The surface that this antibody Fv covered on a glutathione peroxidase from the Telluria group had two textures: strands bearing nonpolar side chains, and an adjoining loop in which small residues lay among charged ones. The structures and binding outcomes described here are all computational predictions, not measurements.

Target sequence: MNATTTPPPLPDRLSVDPKSPHHHLPVLQHDIGIKFNDKERLDVEEYCISEGWIKVAAGKSLDRKGRPMLIKLSGKVEAYYK

Starting design: VH: QVQLQQSGPELVRPGASVKMSCKASGYTFTDDPMHWVKQRPGQALEWIGMIYFDDGYTTLNQKFRGKATLNVDKSSNTAYMQLSSLTSEDSAVYYCARGEVIFDYWGQGTTLTVSS VL: DIQMTQSPASLSASVGETVTITCRASENIDYLMTWYQQKQGKSPQLLVYNADILFEGVPSRFSGSGSGTQFSLKINSLQPEDFGGYFCQHLYKNIWTFGGGTKLEVK

Folding the sequences together gives this model.
């Protein structure tokens, strides 16, 4: 009888965009919490812990590739499984 | 530490061209476009255009078509702007600024003086 | 072309007063309004983005509001360091447009 499988380690950088090289479905199928500058965020589209930033949506604006434009915010980033 | 270091002041004659630079450091450049902004003394900021480092994709304000040409050198993380057919109306401080939506970091500005 | 009308163009006020600067867009730009402060001889610095969100490190006496075509920046209880230039900026259809600016001077 196999033990319950734990989720994979959270990566340094993670994107919800399926076309991103930082999209990782095995991670994203879990509920993930993000704190930015010690406050919980529910609007994070991408994070990078080592570079210290999150990206959040900029309304309905689209970039040159038809993807949602994102606002990069620099600060302390923590990610965790809920 | 994100830093945008612009080239020094330029004094040029009417009809000439000038090329100024903006060297980026302290961040990963793949999805952070560079913008150029004009400001004449005591006047408003004018957006000139933007360019991406990874593929060179450029958007220009229609007012600056034929006036400004934007380029990047990925190997040196440097953005360039060339201004052509200079007149006294081109005398201004020119800033580079980075960001996809908001301009969170700005260069120190390059002063261009066009004088006969 | 999107037009931005920023008002007033200049404003005199005393330390401790509250001031409001407005920007009106010629078309609905949703909430993608950004506010910058520019001190004499310096590069602009970000104050507010997405109409009402303060950038990190900006004092809470600054506040932004608005959506659609009408936007405001309010500065409560002015401090000596708040005098200078203020600019709104919006993004619409991959074009960035600045307002004409407001010069906030000490009375």
């Amino acid at each position: 009888m196999n033990a319950t499988t734990t989720p994979p380690p959270l990566p340094d950088r993670l994107s919800v965009d399926p076309k991103s090289p930082h999209h990782h479905l095995p991670v994203l199928q879990h509920d993930i919490g993000i704190k930015f500058n010690d406050k919980e965020r529910l609007d994070v589209e991408e994070y990078c812990i080592s570079e210290g930033w999150i990206k959040v949506a900029a309304g309905k604006s689209l970039d040159r590739k038809g993807r949602p434009m994102l606002i990069k915010l620099s600060g302390k980033v923590e990610a965790y499984y809920k | 530490q994100v830093q945008l270091q612009q080239s020094g002041p330029e004094l040029v004659r009417p009809g000439a061209s000038v090329k100024m630079s903006c060297k980026a450091s302290g961040y990963t450049f793949t999805d952070d476009p560079m913008h150029w902004v004009k400001q004449r003394p005591g006047q408003a900021l004018e957006w000139i255009g933007m360019i991406y480092f990874d593929d060179g994709y450029t958007t220009l304000n229609q007012k600056f078509r034929g006036k400004a040409t934007l380029n990047v050198d990925k190997s040196s993380n440097t953005a360039y702007m060339q201004l052509s057919s200079l007149t006294s109306e081109d005398s201004a401080v020119y800033y580079c600024a980075r960001g996809e939506v908001i301009f969170d970091y700005w260069g120190q500005g390059t002063t261009l003086t066009v004088s006969s | 072309d999107i037009q931005m009308t920023q008002s007033p163009a200049s404003l005199s006020a005393s330390v401790g007063e509250t001031v409001t600067i407005t920007c009106r867009a010629s078309e609905n730009i949703d909430y993608l309004m950004t506010w910058y402060q520019q001190k004499q001889g310096k590069s602009p610095q970000l104050l507010v983005y997405n109409a009402d969100i303060l950038f990190e490190g900006v004092p809470s006496r600054f506040s932004g509001s608005g959506s659609g075509t009408q936007f405001s920046l309010k500065i409560n209880s002015l401090q000596p360091e708040d005098f200078g230039g203020y600019f709104c900026q919006h993004l619409y259809k991959n074009i960035w447009t600045f307002g004409g600016g407001t010069k906030l001077e000490v009375k």

Heavy-chain residues are prefixed H: and light-chain residues L:, while target residues have no prefix. Numbering runs sequentially along each chain, not by an antibody convention.

In the starting model, H:Tyr52, H:Asp54, H:Asp55 and H:Tyr57 gathered around Arg64. H:Val101 lay against Ala58, Met69 and Ile71, and L:Tyr49 against Ile71 and Leu73. Each step was made on the working design, the best so far, and its replacements were kept only if they improved on it.

When asparagine in place of H:Asp31 and leucine in place of H:Tyr52 were modeled together, the complex was destabilized. The aspartate had only grazed Lys55, whereas the tyrosine had rested against Arg64. An aromatic face suits the flat guanidinium group of arginine, so the ring may have been missed, but the variant gave no reliable pose in which to check.

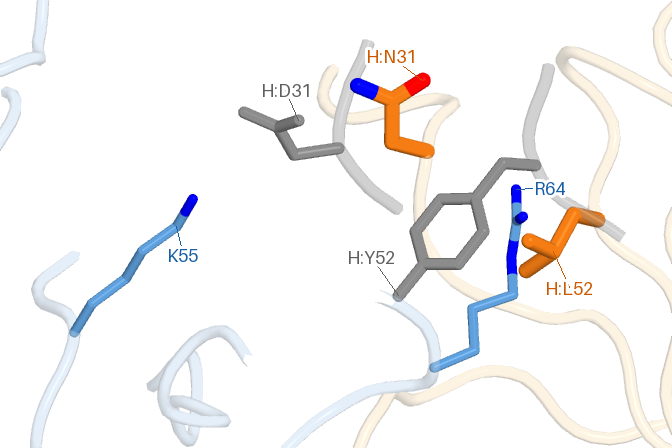
Leucine in place of H:Tyr52 and asparagine in place of H:Asp31, near Lys55 and Arg64, with old side chains gray, new ones orange and target residues blue. In every panel, a dashed line is a polar contact in that particular model; only those that persist from model to model count as bonds in the text.

Predicted affinity with glutamate in place of H:Asp55 and glutamine in place of L:Asn94 was essentially unchanged. The longer acid kept the salt bridge to Arg64 and reached Lys65, while the glutamine exchanged faint contact with Leu62 and Met69 for packing on Asp63. H:Asp54 lost its bridge to Arg64, perhaps canceling the gains.

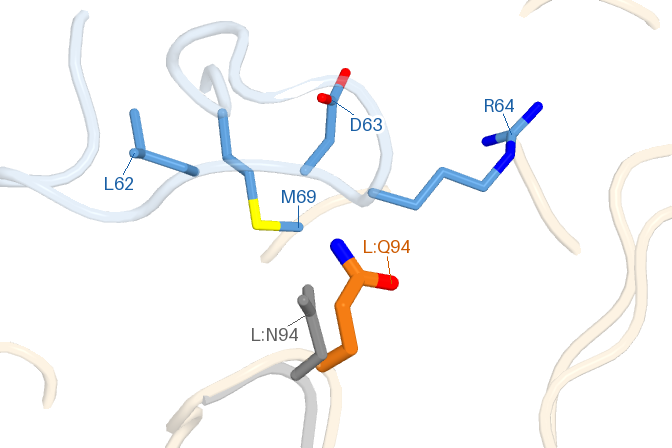
Glutamine in place of L:Asn94, with Leu62, Asp63, Arg64 and Met69.

With glycine in place of L:Asp30 and phenylalanine in place of L:Leu32, modeled binding moved downward. Neither residue at L:30 had a lasting contact. The ring spread over Ala57, Ala58 and Gly59, where leucine had met only Ala58, but the binder shifted. Despite new contacts along the loop, H:Thr28 parted from Glu51 and H:Asp32 from Lys72, suggesting that the wider coverage came at a price.

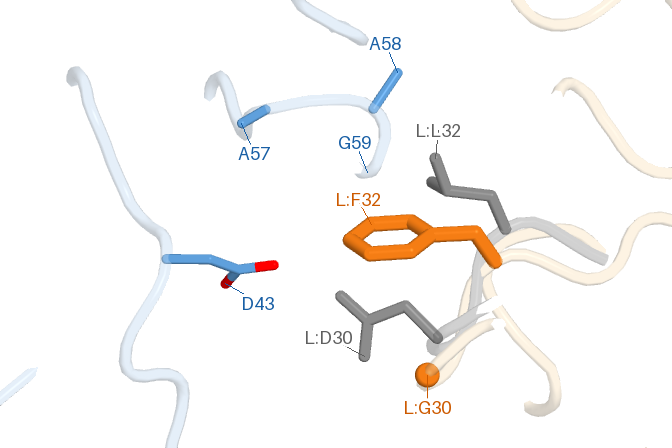
Phenylalanine in place of L:Leu32 and glycine in place of L:Asp30, near Asp43, Ala57, Ala58 and Gly59, with the old binder laid onto the new pose.

The form with glutamate in place of H:Asp31 and isoleucine in place of L:Leu32 was predicted to perform on a par with the working design. Isoleucine sat on Ala58 as leucine had. Glutamate turned a marginal contact into salt bridges with Arg13 and Lys55, without evident profit, possibly because exposed ion pairs barely repay the water they displace.

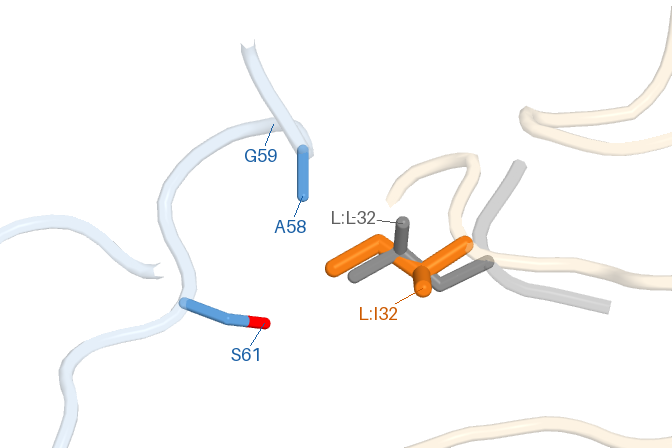
Isoleucine in place of L:Leu32, with Ala58, Gly59 and Ser61.

For the variant with tyrosine in place of H:Glu100, the interface was computed to bind far worse. The glutamate had looked imperfect, lying near the like charge of Asp63, yet it had packed on Met69 and hydrogen-bonded to the backbone of Leu70. No credible pose emerged with tyrosine, which probably could not reproduce that fit.

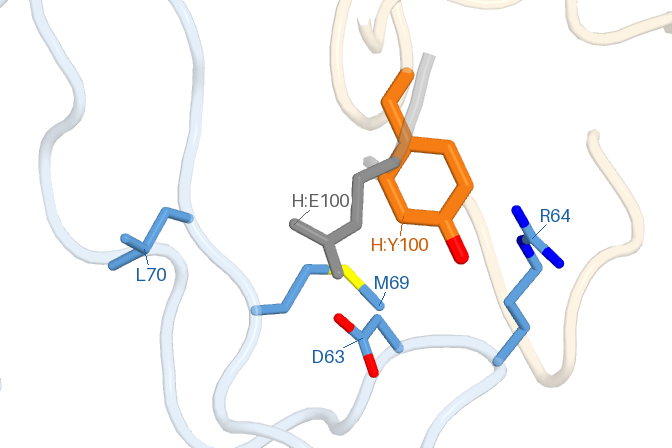
Tyrosine in place of H:Glu100, with Asp63, Arg64, Met69 and Leu70.

When aspartate in place of L:Leu32 was modeled, the complex was stabilized, and this became the working design. Leucine had offered Ala58 only nonpolar contact; aspartate lay against Gly59 and hydrogen-bonded to its backbone. Glycine leaves the main chain accessible, which plausibly suited a short hydrogen-bond acceptor. Although H:Thr28 released Glu51, L:Asn50 now bonded to the Ala57 backbone, L:Leu91 met Ser61, and H:Asp31 paired with Lys55.

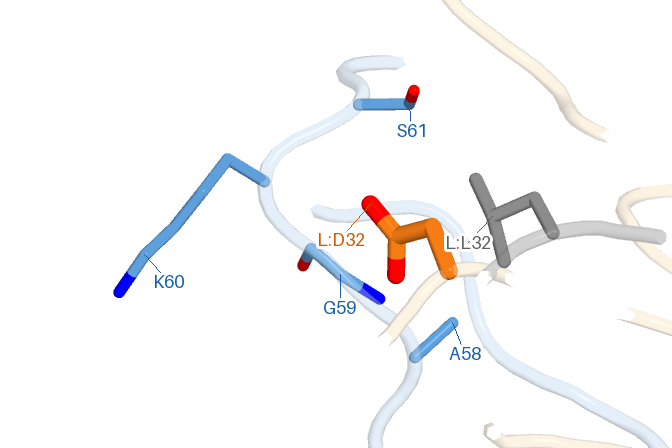
Aspartate in place of L:Leu32, with Ala58, Gly59, Lys60 and Ser61.

Predicted affinity with aspartate in place of L:Asn50 was reduced. The hydrogen bond to the Ala57 backbone vanished, leaving only a brush with Ile71. The side chains are alike in shape, but only the amide can donate a hydrogen bond, so a backbone carbonyl may have been left without its partner.

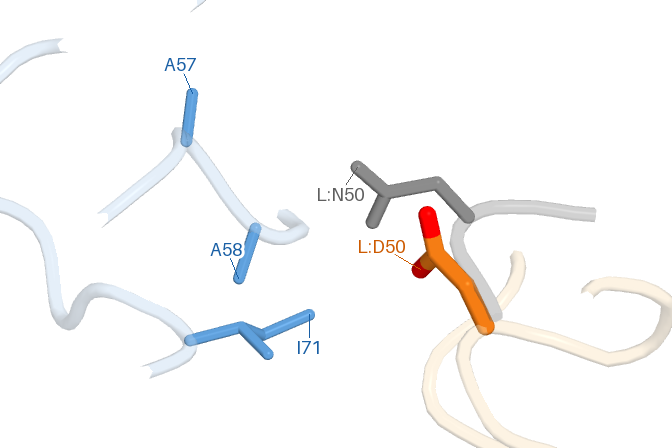
Aspartate in place of L:Asn50, with Ala57, Ala58 and Ile71.

With aspartate in place of H:Glu100 and proline in place of L:Asp32, modeled binding moved sharply downward. The shorter acid scarcely reached Met69 and Leu70, and proline, lacking a polar side chain, lost hold of Gly59. H:Val101 also left Ala58, and L:Leu91 left Ser61. Either replacement could have loosened the grip on the loop.

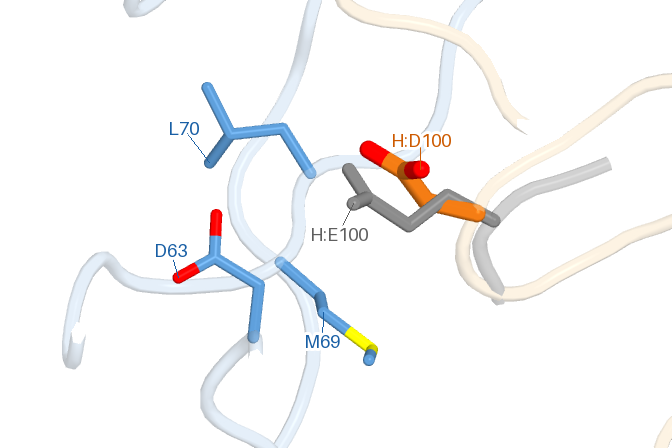
Aspartate in place of H:Glu100, with Asp63, Met69 and Leu70.

The form with leucine in place of both L:Asp32 and L:Ile95 was predicted to perform worse than the working design. Position L:95 stayed clear of the target, while the restored L:Leu32 returned to Ala58, giving up Gly59. L:Tyr31 took over bonding to that backbone, but L:Leu91 lost Ser61. The reversal supported the value of aspartate at L:32.

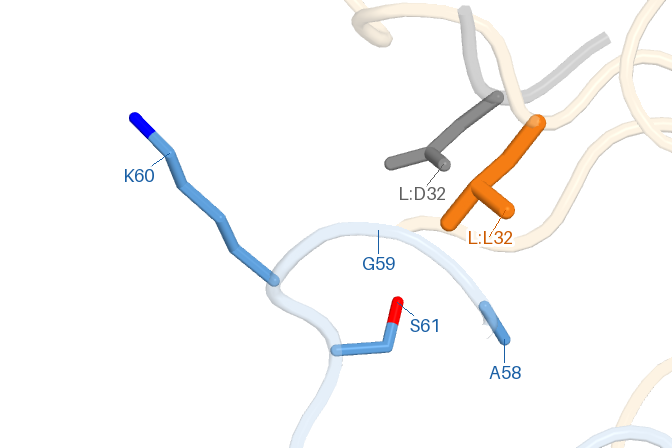
Leucine in place of L:Asp32, with Ala58, Gly59, Lys60 and Ser61.

For the variant with threonine in place of H:Asp31 and arginine in place of H:Tyr52, the interface was computed to bind far worse. The replacements removed the acid paired with Lys55 and put a positive charge where the ring had met Arg64. Repulsion was a reasonable suspicion, though the pose was too uncertain to confirm it.

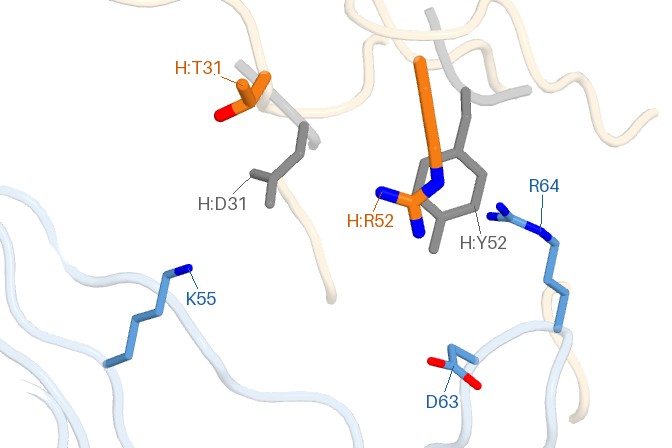
Arginine in place of H:Tyr52 and threonine in place of H:Asp31, with Lys55, Asp63 and Arg64.

When leucine in place of H:Tyr52 and histidine in place of L:Tyr92 were modeled, the complex was strongly destabilized. Leucine still touched Arg64, but H:Asp54 lost its salt bridge there, and H:Asp31 lost Lys55. Histidine gave up the tyrosine's slight contact with Ser61. Every variant lacking H:Tyr52 had fared poorly, suggesting a need for the ring, although it was never replaced alone.

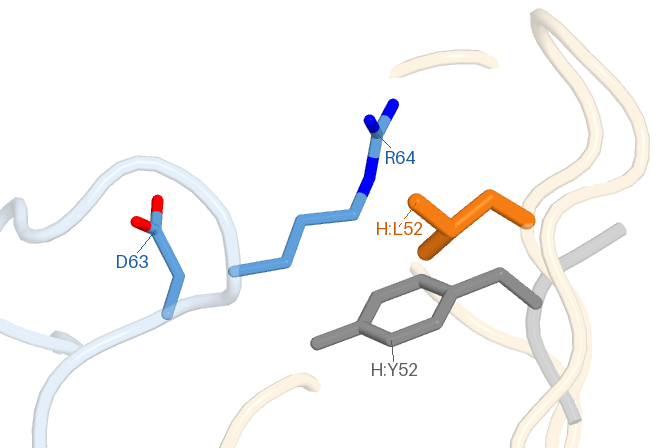
Leucine in place of H:Tyr52, with Asp63 and Arg64.

Predicted affinity with valine in place of L:Lys93 was reduced. Both side chains merely skimmed Ser61, and neighboring L:Asn94 actually gained a hydrogen bond to the Leu62 backbone. The contacts did not explain the decline.

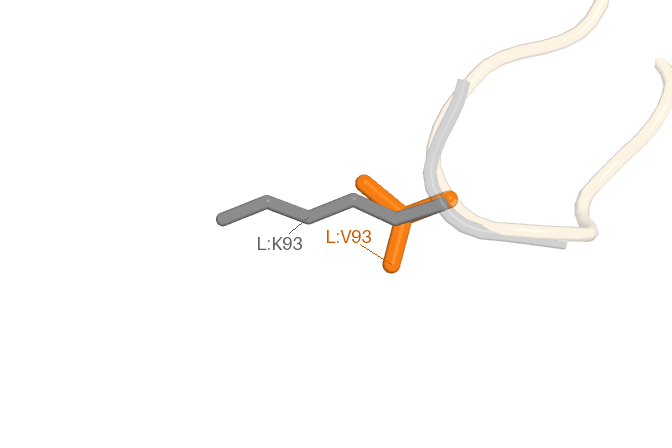
Valine in place of L:Lys93, with no target residue near enough to be drawn.

With aspartate in place of H:Glu100 and tyrosine in place of L:Asp32, modeled binding moved steeply downward. No dependable pose was found. The side chain that had packed on Met69 was shortened, and the small partner of Gly59 became a bulky ring, so the loss could not be assigned to either alone.

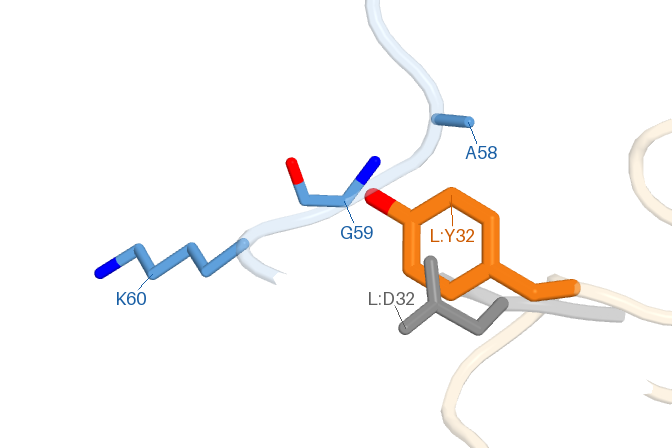
Tyrosine in place of L:Asp32, with Ala58, Gly59 and Lys60.

The form with leucine in place of L:Asp30 and phenylalanine in place of L:Ile53 was predicted to perform better, and became the working design. Isoleucine had made no lasting contact, whereas the ring reached Phe36 and Leu73 on the strands. Since L:30 went from grazing Lys60 to no steady contact, this hydrophobic packing was the likelier cause. The binder also shifted: L:Asn50 moved from Ala57 to Leu73, L:Tyr92 settled on Lys60, and H:Asp31 left Lys55.

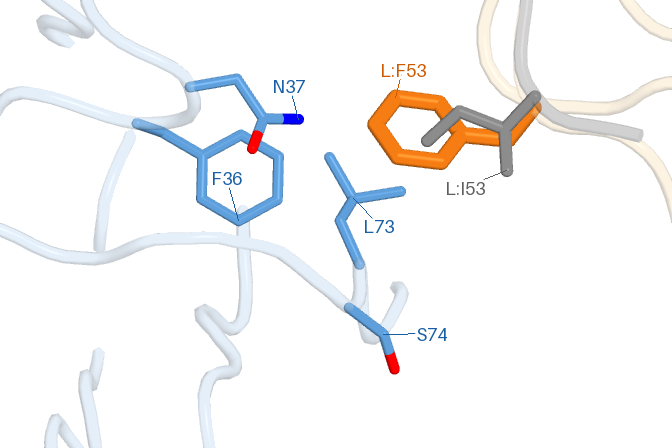
Phenylalanine in place of L:Ile53, with Phe36, Asn37, Leu73 and Ser74, and the old binder laid onto the new pose.

For the variant with asparagine in place of L:Leu30 and leucine in place of L:Lys93, the interface was computed to bind better, and both were carried forward. Asparagine hydrogen-bonded to Asp43 from a previously idle position. L:Leu93 kept the main-chain bonds to Gly59 and Ser61 and added packing on Lys60, while H:Asp31 gained a salt bridge to Arg64. Unlike valine in the earlier pose, leucine reached the lysine, whose hydrocarbon stem suits a nonpolar partner. The contributions of the two replacements were not separated.

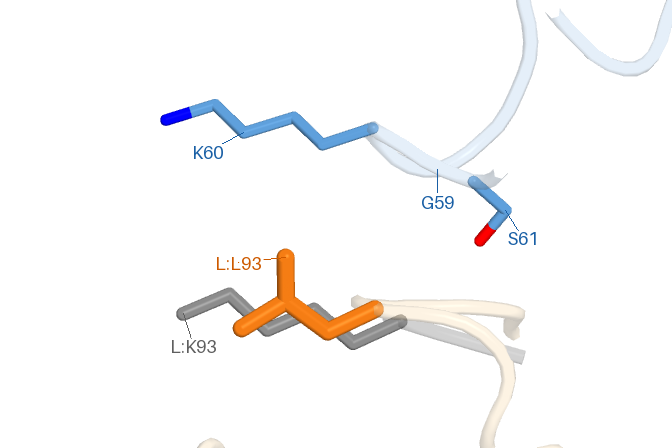
Leucine in place of L:Lys93, with Gly59, Lys60 and Ser61.

When asparagine in place of H:Asp31 and tryptophan in place of L:Tyr49 were modeled, the complex was destabilized. The salt bridge from H:31 to Arg64 dwindled to a light touch, and L:Leu93 slipped off Lys60. Tryptophan covered Ile71 and Leu73 just as tyrosine had, so its larger ring apparently brought nothing to offset those losses.

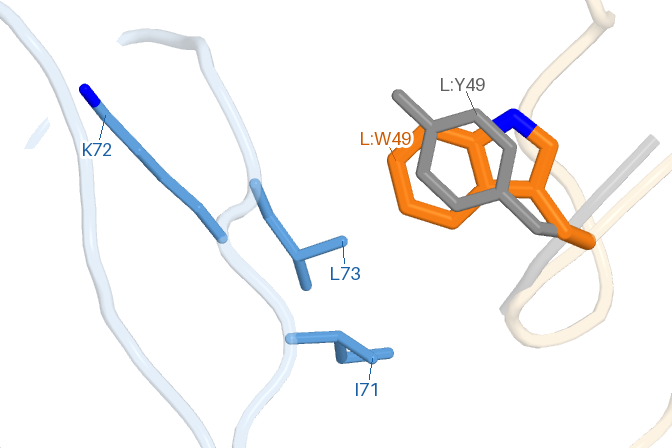
Tryptophan in place of L:Tyr49, with Ile71, Lys72 and Leu73.

Predicted affinity with methionine in place of L:Asp32 was reduced. Methionine kept contact with Ala58 and reached Ile71, but forfeited the Gly59 backbone bond. The hydrogen bonds from L:Asn30 to Asp43 and from L:Asn50 to Arg41 also disappeared, suggesting that the aspartate had helped hold its neighbors in register.

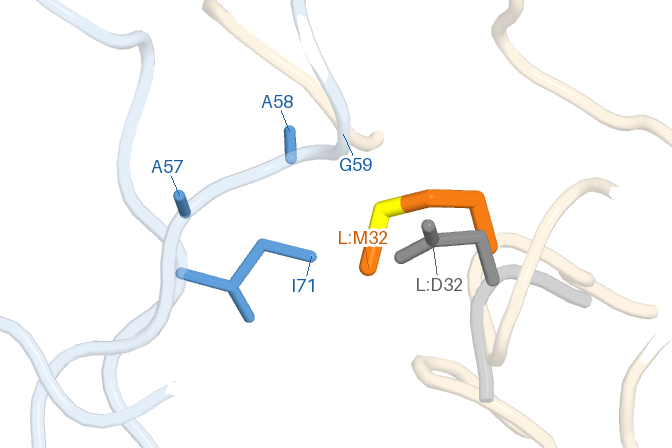
Methionine in place of L:Asp32, with Ala57, Ala58, Gly59 and Ile71.

With asparagine in place of H:Asp55 and tyrosine in place of L:Phe53, modeled binding moved neither up nor down to any clear extent. Tyrosine preserved the packing on Phe36 and Leu73 and added a hydrogen bond to the Ser74 backbone, while asparagine surrendered a salt bridge to Arg64. Gain and loss may have balanced, or both may have been small. Neither replacement was kept.

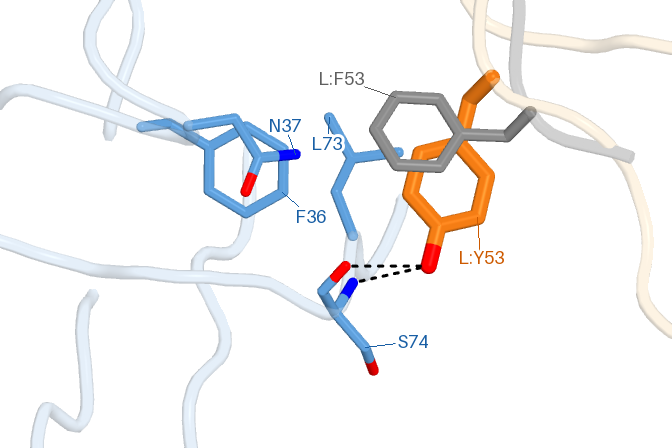
Tyrosine in place of L:Phe53, with Phe36, Asn37, Leu73 and Ser74.

The best design overall therefore carried L:Asn30, L:Asp32, L:Phe53 and L:Leu93, with the heavy chain unaltered. It was predicted to bind far better than the starting design, through a confidently modeled interface.

Final design: VH: QVQLQQSGPELVRPGASVKMSCKASGYTFTDDPMHWVKQRPGQALEWIGMIYFDDGYTTLNQKFRGKATLNVDKSSNTAYMQLSSLTSEDSAVYYCARGEVIFDYWGQGTTLTVSS VL: DIQMTQSPASLSASVGETVTITCRASENINYDMTWYQQKQGKSPQLLVYNADFLFEGVPSRFSGSGSGTQFSLKINSLQPEDFGGYFCQHLYLNIWTFGGGTKLEVK

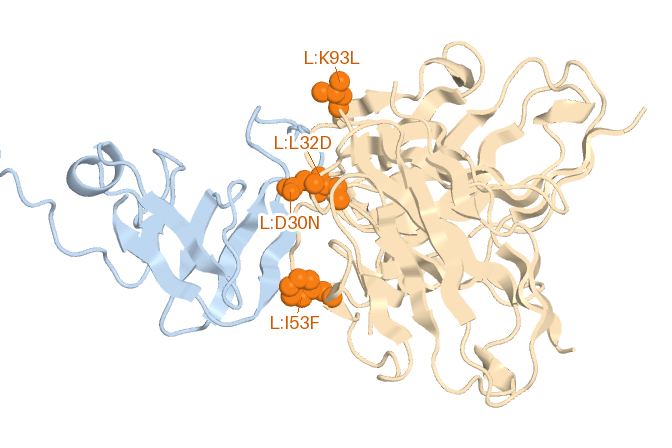
The whole final complex, with the target pale blue, the binder pale orange and side chains that differ from the start as orange spheres.

The predictions favored a binder that matched each texture of this surface. Along the loop from Ala58 to Leu62, that meant close backbone recognition: a short acceptor, aspartate, at L:32 facing Gly59, and main-chain hydrogen bonds from L:93 and L:94. Leucine at L:93 covered Lys60, while the amides of L:Asn30 and L:Asn50 served Asp43 and Arg41. On the strands, the preference was for nonpolar cover, with an aromatic ring at L:53 over Phe36 and Leu73, L:Tyr49 over Ile71 and Leu73, and H:Val101 against Ala58, Met69 and Ile71. Arg64 was held by H:Tyr52 and H:Tyr57 together with acids at H:31, H:54 and H:55, of which H:55 appeared tolerant of change.

The changes to avoid, on the same predictions, were nonpolar or bulky side chains at L:32, an acid at L:50, loss of the ring at H:52, and a shorter or aromatic substitute for H:Glu100, despite its nearness to Asp63. Several of these lessons rested on paired replacements and remained inferences. Added salt bridges or wider packing were not enough in themselves, and often coincided with the loss of contacts elsewhere.